The target was a transposase family protein from Nonomuraea, possibly a single domain of it: MLIAARTVAAKASCPECGLPSARVHSRYRRTVWDLATCGRPVKVELEVRRFFCGEPSCDRKIFTEQVDGLTQRHARRSTDLRALLTSIAIALAGRAGARMACLIGAPISRSTLLRMVRALPDPEVG

The starting design was a 90-residue minibinder: QEEEEGGLEIRVKEKDAPFARHYLNSLGTSSRIAPSSLLSSKARLISSTSDKERTYLLRSSKSSALATLTYEKDGDTYRGRLRIRIRRKQ

The predicted pose of the binder on its target:
């Protein structure tokens, strides 16, 4: 299922200083795959905005708004979808994990699934 | 006292409208795009003015949110809108 989406909030908060901004710098479109709905894969073509940070002491000049639970910087999969696929990979490994992911409407290759596990932070240190 | 707005507007082809309704509902009622302080809250339906508009209340000890979902047909497309208004306690 292809969804064209856009954000509706008037403001976004700078990730560095927390100051809200309504000063839009630019808009762009990104693709985000999300959790399946009724067994159907969900592809979201999301329009997001970049804002100017207005805090003079902040090192950040421009920031991109994020939608909690949906977007993460540079990610083509929603946070929730990535978390689900990672859990599948941990529980089932690559081949069985890829079969399960396909069945639930979130198709992914075995190699990509294993790569997601490799990208996890190391367990505790100390 | 502080109030924040968020949310998402979606458009799909009319053939996908039943699935898109479920998707938008899951975003609004499961608090997937609400602050993490509301993640464990159950959404409570507090208003339904028609098949086209519903409002849910999400509440925690630190904040509350009103999630308003609207749905309308627009030619060959279906338009859904999720608006979230969050109030935090000081």
């Amino acid at each position: 299922m292809l969804i064209a989406a856009r954000t509706v909030a008037a403001k976004a908060s700078c990730p560095e200083c927390g100051l809200p901004s309504a000063r839009v710098h630019s808009r762009y479109r990104r693709t985000v795959w999300d959790l399946a709905t009724c067994g159907r894969p969900v592809k979201v073509e999301l329009e997001v905005r970049r804002f100017f940070c207005g805090e003079p002491s902040c090192d950040r000049k421009i920031f991109t708004e994020q939608v909690d639970g949906l977007t993460q910087r540079h990610a083509r999969r929603s946070t929730d979808l990535r978390a689900l696929l990672t859990s599948i990979a941990i529980a089932l490994a690559g081949r069985a994990g890829a079969r399960m992911a396909c069945l639930i409407g979130a198709p992914i290759s075995r190699s990509t699934l294993l790569r997601m596990v490799r990208a996890l932070p190391d367990p505790e240190v100390g | 006292q502080e109030e924040e707005e968020g949310g998402l507007e979606i458009r799909v082809k009319e053939k996908d409208a039943p699935f898109a309704r479920h998707y938008l509902n899951s975003l609004g009622t499961s608090s997937r795009i609400a602050p993490s302080s509301l993640l464990s809250s159950k959404a409570r339906l507090i208003s339904s003015t028609s098949d086209k508009e519903r409002t849910y209340l999400l509440r925690s000890s630190k904040s509350s949110a009103l999630a308003t979902l609207t749905y309308e047909k627009d030619g060959d497309t279906y338009r859904g809108r999720l608006r979230i208004r969050i109030r935090r306690k000081q």

The site combined a target strand, running from M1 through R6, with a neighboring patch where T37, C38 and V42 lay among the charged D34, R40 and D80. The binder's first strand paired with the target strand through E9 and R11. Its first helix laid D16, F19, H22 and Y23 across the patch, and a loop brought R32 to the target's two aspartates. All structures and binding changes here are computational predictions, not observations.

Each candidate was compared with the parent sequence, the best design up to that point. Substitutions always refer to the binder.

The first candidate, F19->W + A20->Q + Y23->F + R32->N, was a much poorer predicted binder. It could not be placed reliably on the target. Phenylalanine lacks the hydroxyl with which Y23 had hydrogen bonded to target D34, and asparagine lacks the charge for R32's salt bridges to D34 and D80. Either loss could have mattered, as could the added bulk on the helix.

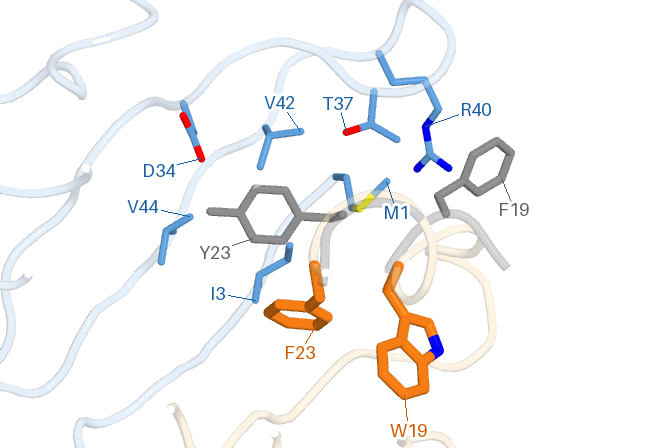
Y23->F and F19->W near target M1, I3, D34 and R40, with old side chains in gray, new ones in orange and target residues in blue. Dashes in these pictures mark polar contacts in a single prediction; the description keeps to bonds found in a majority of the models.

F19->Y + A34->F was favored by the calculation and became the parent sequence. The helix tyrosine kept the old ring's contacts with target M1, C38 and R40, and added a hydrogen bond to R40. In the binder's loop, F34 made no lasting contact, though its neighbor I33 settled against target D68. Either substitution may have supplied the gain.

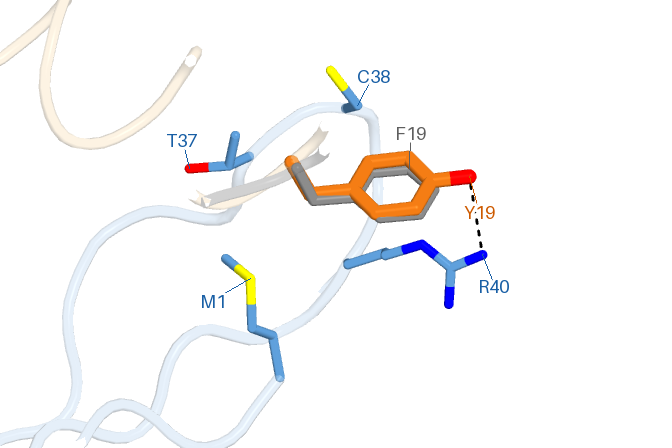
F19->Y beside target M1, T37, C38 and R40.

E5->R + L82->Q was predicted to weaken binding. Both strand positions were peripheral: E5 had only grazed target A9, R5 found no stable partner, and position 82 brushed target V8 before and after. Binder I33 came away from target D68, but the contacts offered little explanation otherwise.

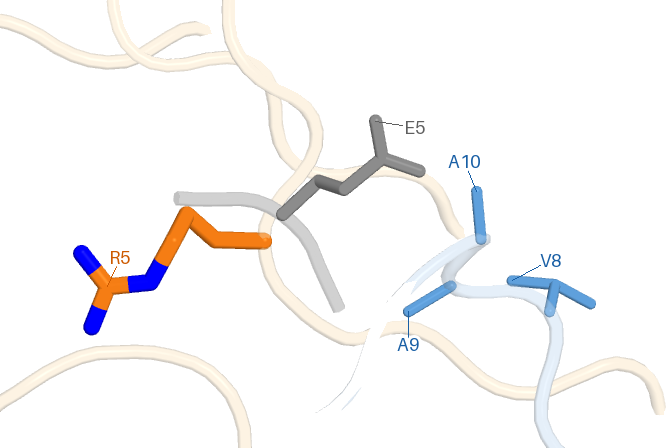
E5->R with target V8, A9 and A10.

The calculation strongly disfavored E5->V + R11->I + D16->I + A20->L. No trustworthy complex emerged. R11 had paired with target A4 through its backbone, which isoleucine could in principle also do, while D16 and A20 had sat by target M1. Trading three charged side chains for hydrophobic ones may have disturbed the binder's fold or its approach.

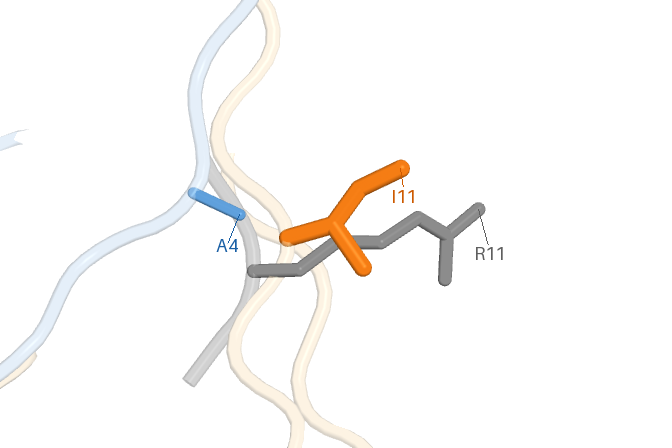
R11->I next to target A4.

Y23->L + I33->Q made a far poorer predicted binder, with no dependable placement. Y23 had rested on target I3, T37 and V42 while hydrogen bonding to D34. Leucine offers a smaller hydrophobic surface and no donor, a plausible cost, though the loop also gave up the isoleucine that had leaned on target D68.

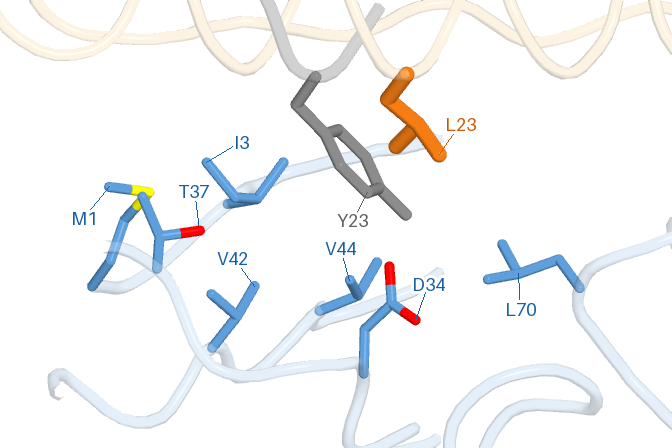
Y23->L among target I3, D34, T37, V42 and V44.

With I33->A + L82->R, predicted binding weakened sharply. The short alanine no longer reached target D68, and R82 lost leucine's faint touch on V8. Elsewhere, binder I10 and R32 picked up target A5 and G69, while Y23 slipped off T37. These modest shifts did not clearly account for so large a drop.

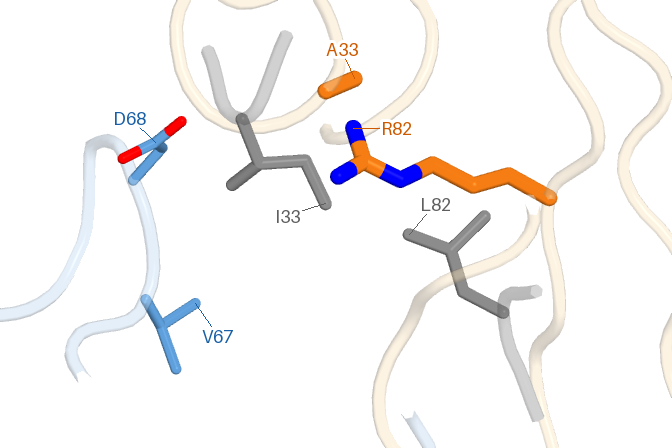
I33->A and L82->R, shown with target V67 and D68.

E9->Q + I10->L + R11->F + Y23->R was heavily disfavored by the calculation, which left the binder's position uncertain. Three consecutive residues of the pairing strand had changed, removing the charge behind E9's salt bridge to target R6. On the helix, arginine might have complemented target D34, but it probably made a poor replacement for a ring lying on I3 and V42.

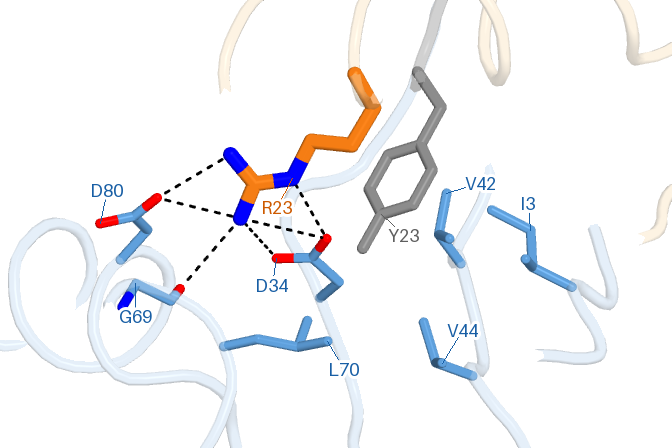
Y23->R with target I3, D34, V42, V44 and D80.

I10->W + V12->W + Y19->I + R32->H was a poorer predicted binder. On the strand, W10 covered target A5 as well as I3, but W12 lost valine's contact with I3. I19 gained target T37 while giving up C38 and the hydrogen bond to R40. H32 still hydrogen bonded to target D34 and D80 and touched G69 and L70, yet a mostly neutral histidine probably could not match arginine's salt bridges.

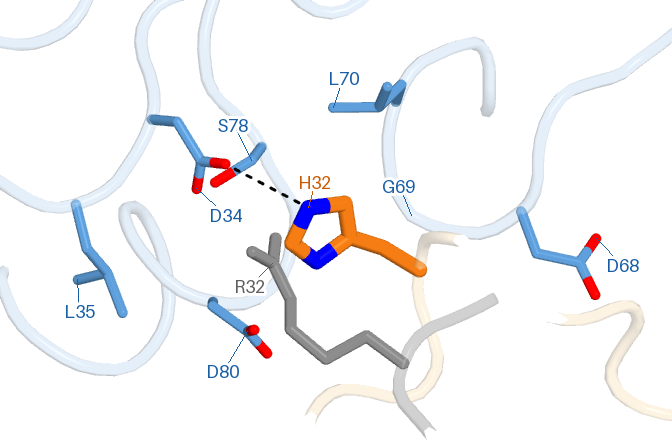
R32->H near target D34, G69, L70 and D80.

D16->W + R32->L was predicted to weaken binding greatly. W16 lay against target M1 and R40, so the helix kept its contact there. L32, however, had no persistent partner where arginine had bridged target D34 and D80. A hydrocarbon side chain offers two carboxylates little, making this the likelier cause.

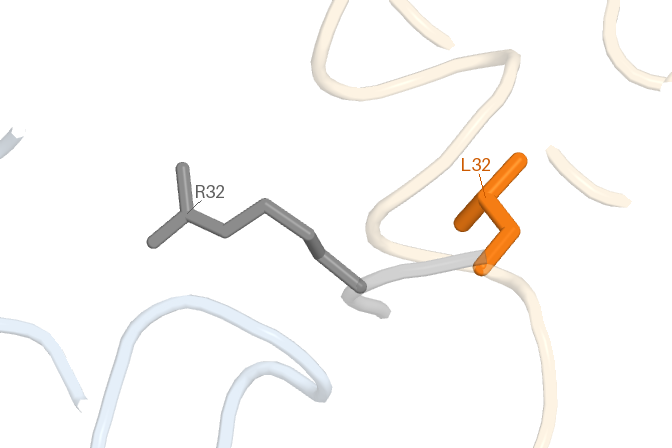
R32->L, with the old binder overlaid on the new pose and no target residue near enough to draw.

The calculation disfavored G6->E + Y19->F. Binder position 6, on the first strand, only skimmed target V8 and A9 in either form. F19 kept the ring's packing but lost the hydrogen bond to target R40, and binder I33 left D68. The hydroxyl may have helped when this position held a ring, although the glycine substitution could also have contributed.

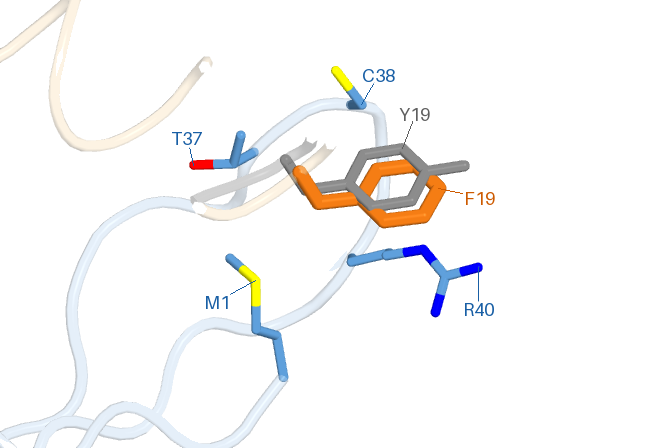
Y19->F beside target M1, T37, C38 and R40.

G7->E + L8->M + E9->I + Y19->F gave a much poorer predicted binder that lacked a credible docked position. Binder L8 had rested on target A5, and E9 had formed the salt bridge to R6. Since Y19->F had already appeared in a candidate that still docked, the rewritten strand was the stronger suspect.

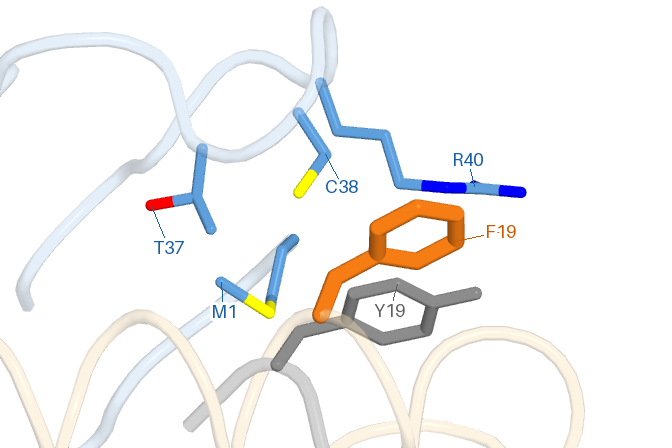
Y19->F with target M1, T37, C38 and R40.

H22->K + Y23->W + S31->G + L38->G was predicted to strengthen binding, and all four substitutions passed into the parent sequence. K22 lay on target C38, as histidine had. W23 kept target I3, T37 and V42, extended to V44, and still hydrogen bonded to D34, as an indole NH can. Binder I10 also gained target A5, while I33 loosened from D68. Neither loop glycine held a regular contact, so the larger ring was the most visible explanation, though it was not tested alone.

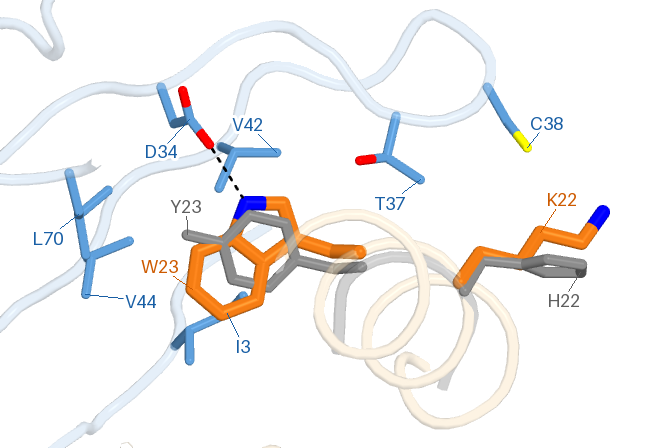
Y23->W and H22->K with target I3, D34, T37, C38, V42 and V44.

Predicted binding fell steeply with E9->L + A20->Q + K22->Y + I33->V. The model found no convincing arrangement of the two chains. Leucine could not reproduce E9's salt bridge to target R6, and the helix gained bulk at positions that had faced M1 and C38. The blame could not be narrowed further.

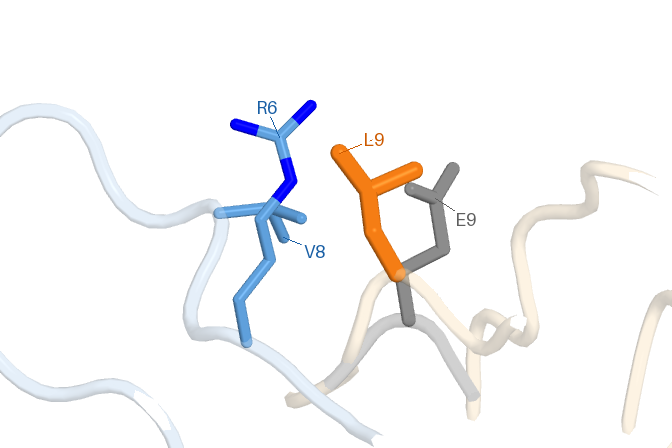
E9->L next to target R6 and V8.

Y19->E + A20->L + K22->L + W23->F was strongly disfavored by the calculation, and its placement was unresolved. Glutamate might have paired with target R40, but it put a charge where a ring had covered M1 and C38. Phenylalanine at binder position 23 was smaller than tryptophan and had no donor for target D34. Both changes plausibly undermined the helix's seat.

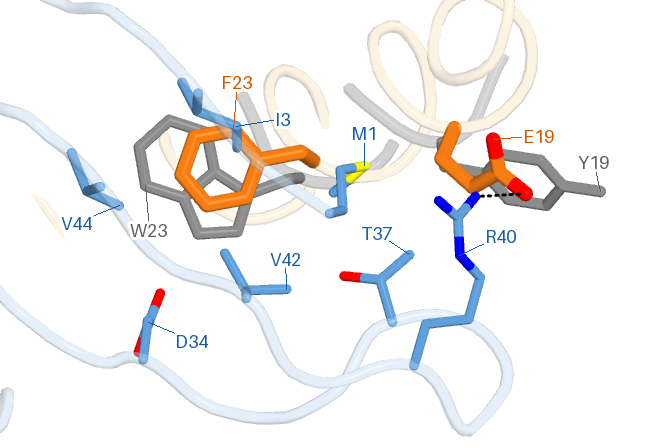
W23->F and Y19->E near target M1, I3, D34, R40 and V44.

L8->D + Y19->F was a far poorer predicted binder, again without a reliable complex. In this parent sequence, L8 lay against target T7 and V67. Aspartate suits a nonpolar neighbor like valine poorly and is a weak strand former, so it may have cost more than the missing hydroxyl at binder position 19.

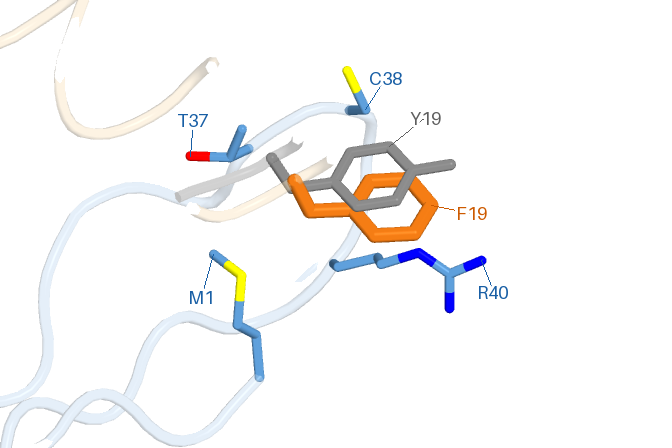
Y19->F against target M1, T37, C38 and R40.

L8->Y + E9->D + A20->T + W23->Y was predicted to weaken binding substantially. Some contacts grew: Y8 added target L46, and T20 reached I3. But the shorter D9 lost the salt bridge to target R6 despite keeping its backbone pairing, and binder I10 left I3. Y23 preserved the hydrogen bond to target D34 and touched M1, yet missed V44. The new contacts apparently did not compensate for the lost ones.

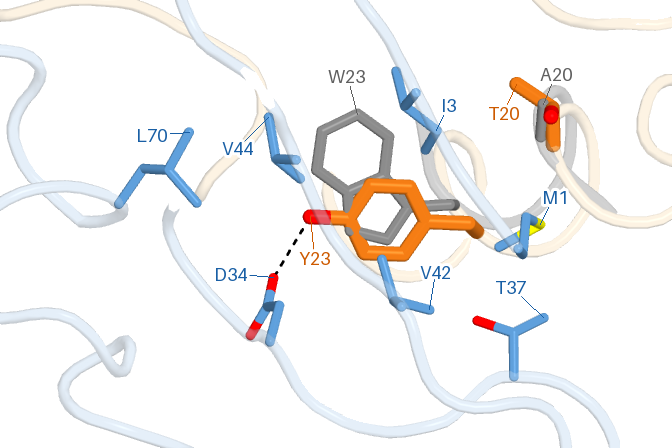
W23->Y and A20->T with target M1, I3, D34, V42 and V44.

Y19->L + L39->F was a better predicted binder and replaced the parent sequence. L19 gave up the hydrogen bond to target R40 but kept M1, C38 and R40 as packing partners and added T37. Binder R32 also nestled against target D80, while F39, in the loop, made no sustained contact. The hydrogen bond was evidently dispensable, and leucine's fit may have outweighed it, although an indirect effect of F39 remained possible.

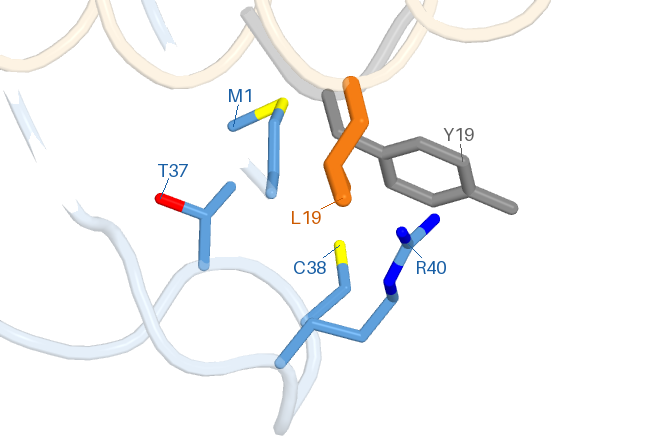
Y19->L among target M1, T37, C38 and R40.

The calculation strongly disfavored L19->I + R32->G. Isoleucine, which branches closer to the backbone, missed target C38, as it had before. G32 formed a backbone hydrogen bond with target G69 but surrendered both salt bridges, and binder F34 lost the backbone hydrogen bond it had been making with D68. Losing the arginine probably hurt, though the two effects could not be separated.

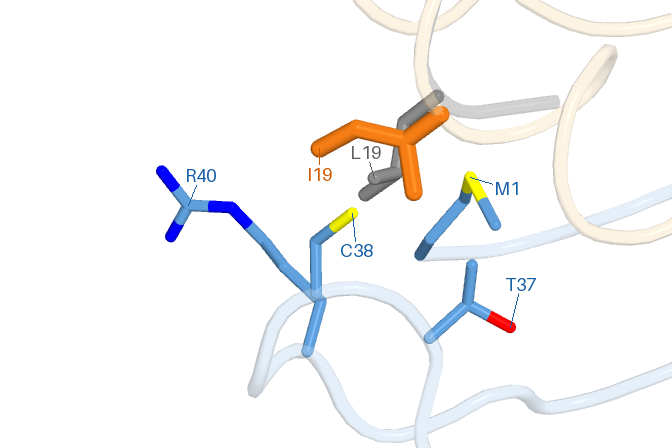
L19->I beside target M1, T37, C38 and R40.

L8->F + A20->L + W23->Y + P35->S was a much poorer predicted binder. F8 spread from target T7 onto L46 and V67, while L20 only brushed M1 and I3. Y23 once more fell short of target V44. In the loop, proline had fitted against target D68 and G69, whereas serine hardly met D68. The smaller ring and a possibly looser loop were reasonable suspects.

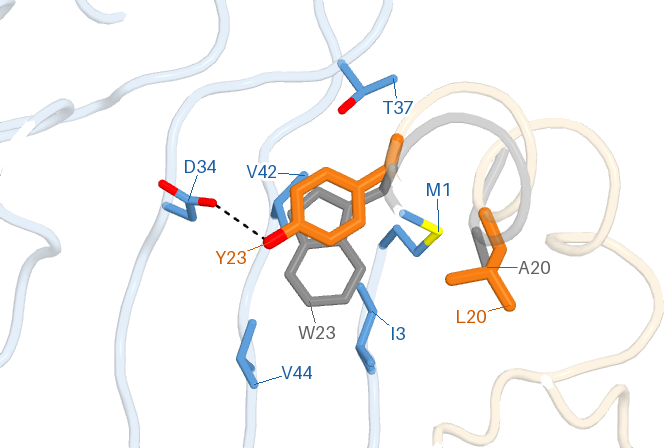
W23->Y and A20->L with target M1, I3, D34, V42 and V44.

The best design overall was the candidate made with Y19->L + L39->F: QEEEEGGLEIRVKEKDAPLARKWLNSLGTSGRIFPSSGFSSKARLISSTSDKERTYLLRSSKSSALATLTYEKDGDTYRGRLRIRIRRKQ

Relative to the start, it carried F19->L + H22->K + Y23->W + S31->G + A34->F + L38->G + L39->F. It was a far better predicted binder, with a confidently modelled interface.

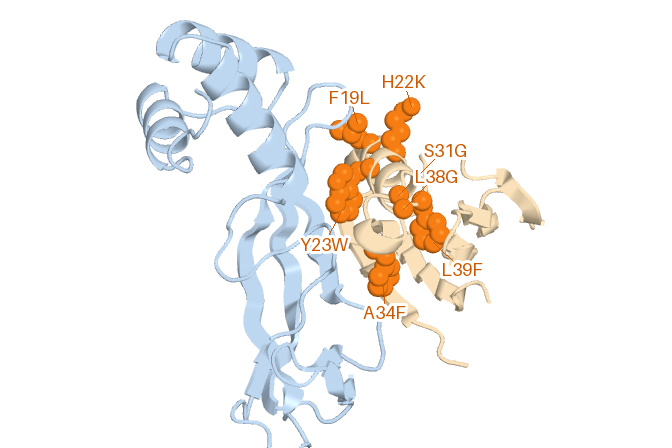
The whole final complex, with the target in pale blue, the binder in pale orange and the side chains that differ from the start as orange spheres.

Because substitutions always came in groups, the preferences of single positions are inferences. Along the target strand, the predictions favored backbone pairing from binder G7, E9 and R11 to target V8, R6 and A4. They also favored a glutamate at position 9, long enough for a salt bridge to R6, and moderate hydrophobic side chains at 10 and 12 against I3.

On the binder's helix, the predictions favored a large aromatic with a hydrogen bond donor at 23, best met by tryptophan covering target I3, T37, V42 and V44 while bonding to D34. Position 19 did best with leucine spanning target M1, T37, C38 and R40, flanked by D16 pairing with R40 and K22 resting on C38. In the binder's loop, the calculation preferred arginine at 32 between target D34 and D80, with the F34 backbone and P35 meeting the target around D68.

The changes to avoid were those seen only in poorer predicted binders: replacing E9 or R32, enlarging A20, exchanging L8 or I33, putting isoleucine or a charge at 19, and leaving position 23 without either its ring or its donor.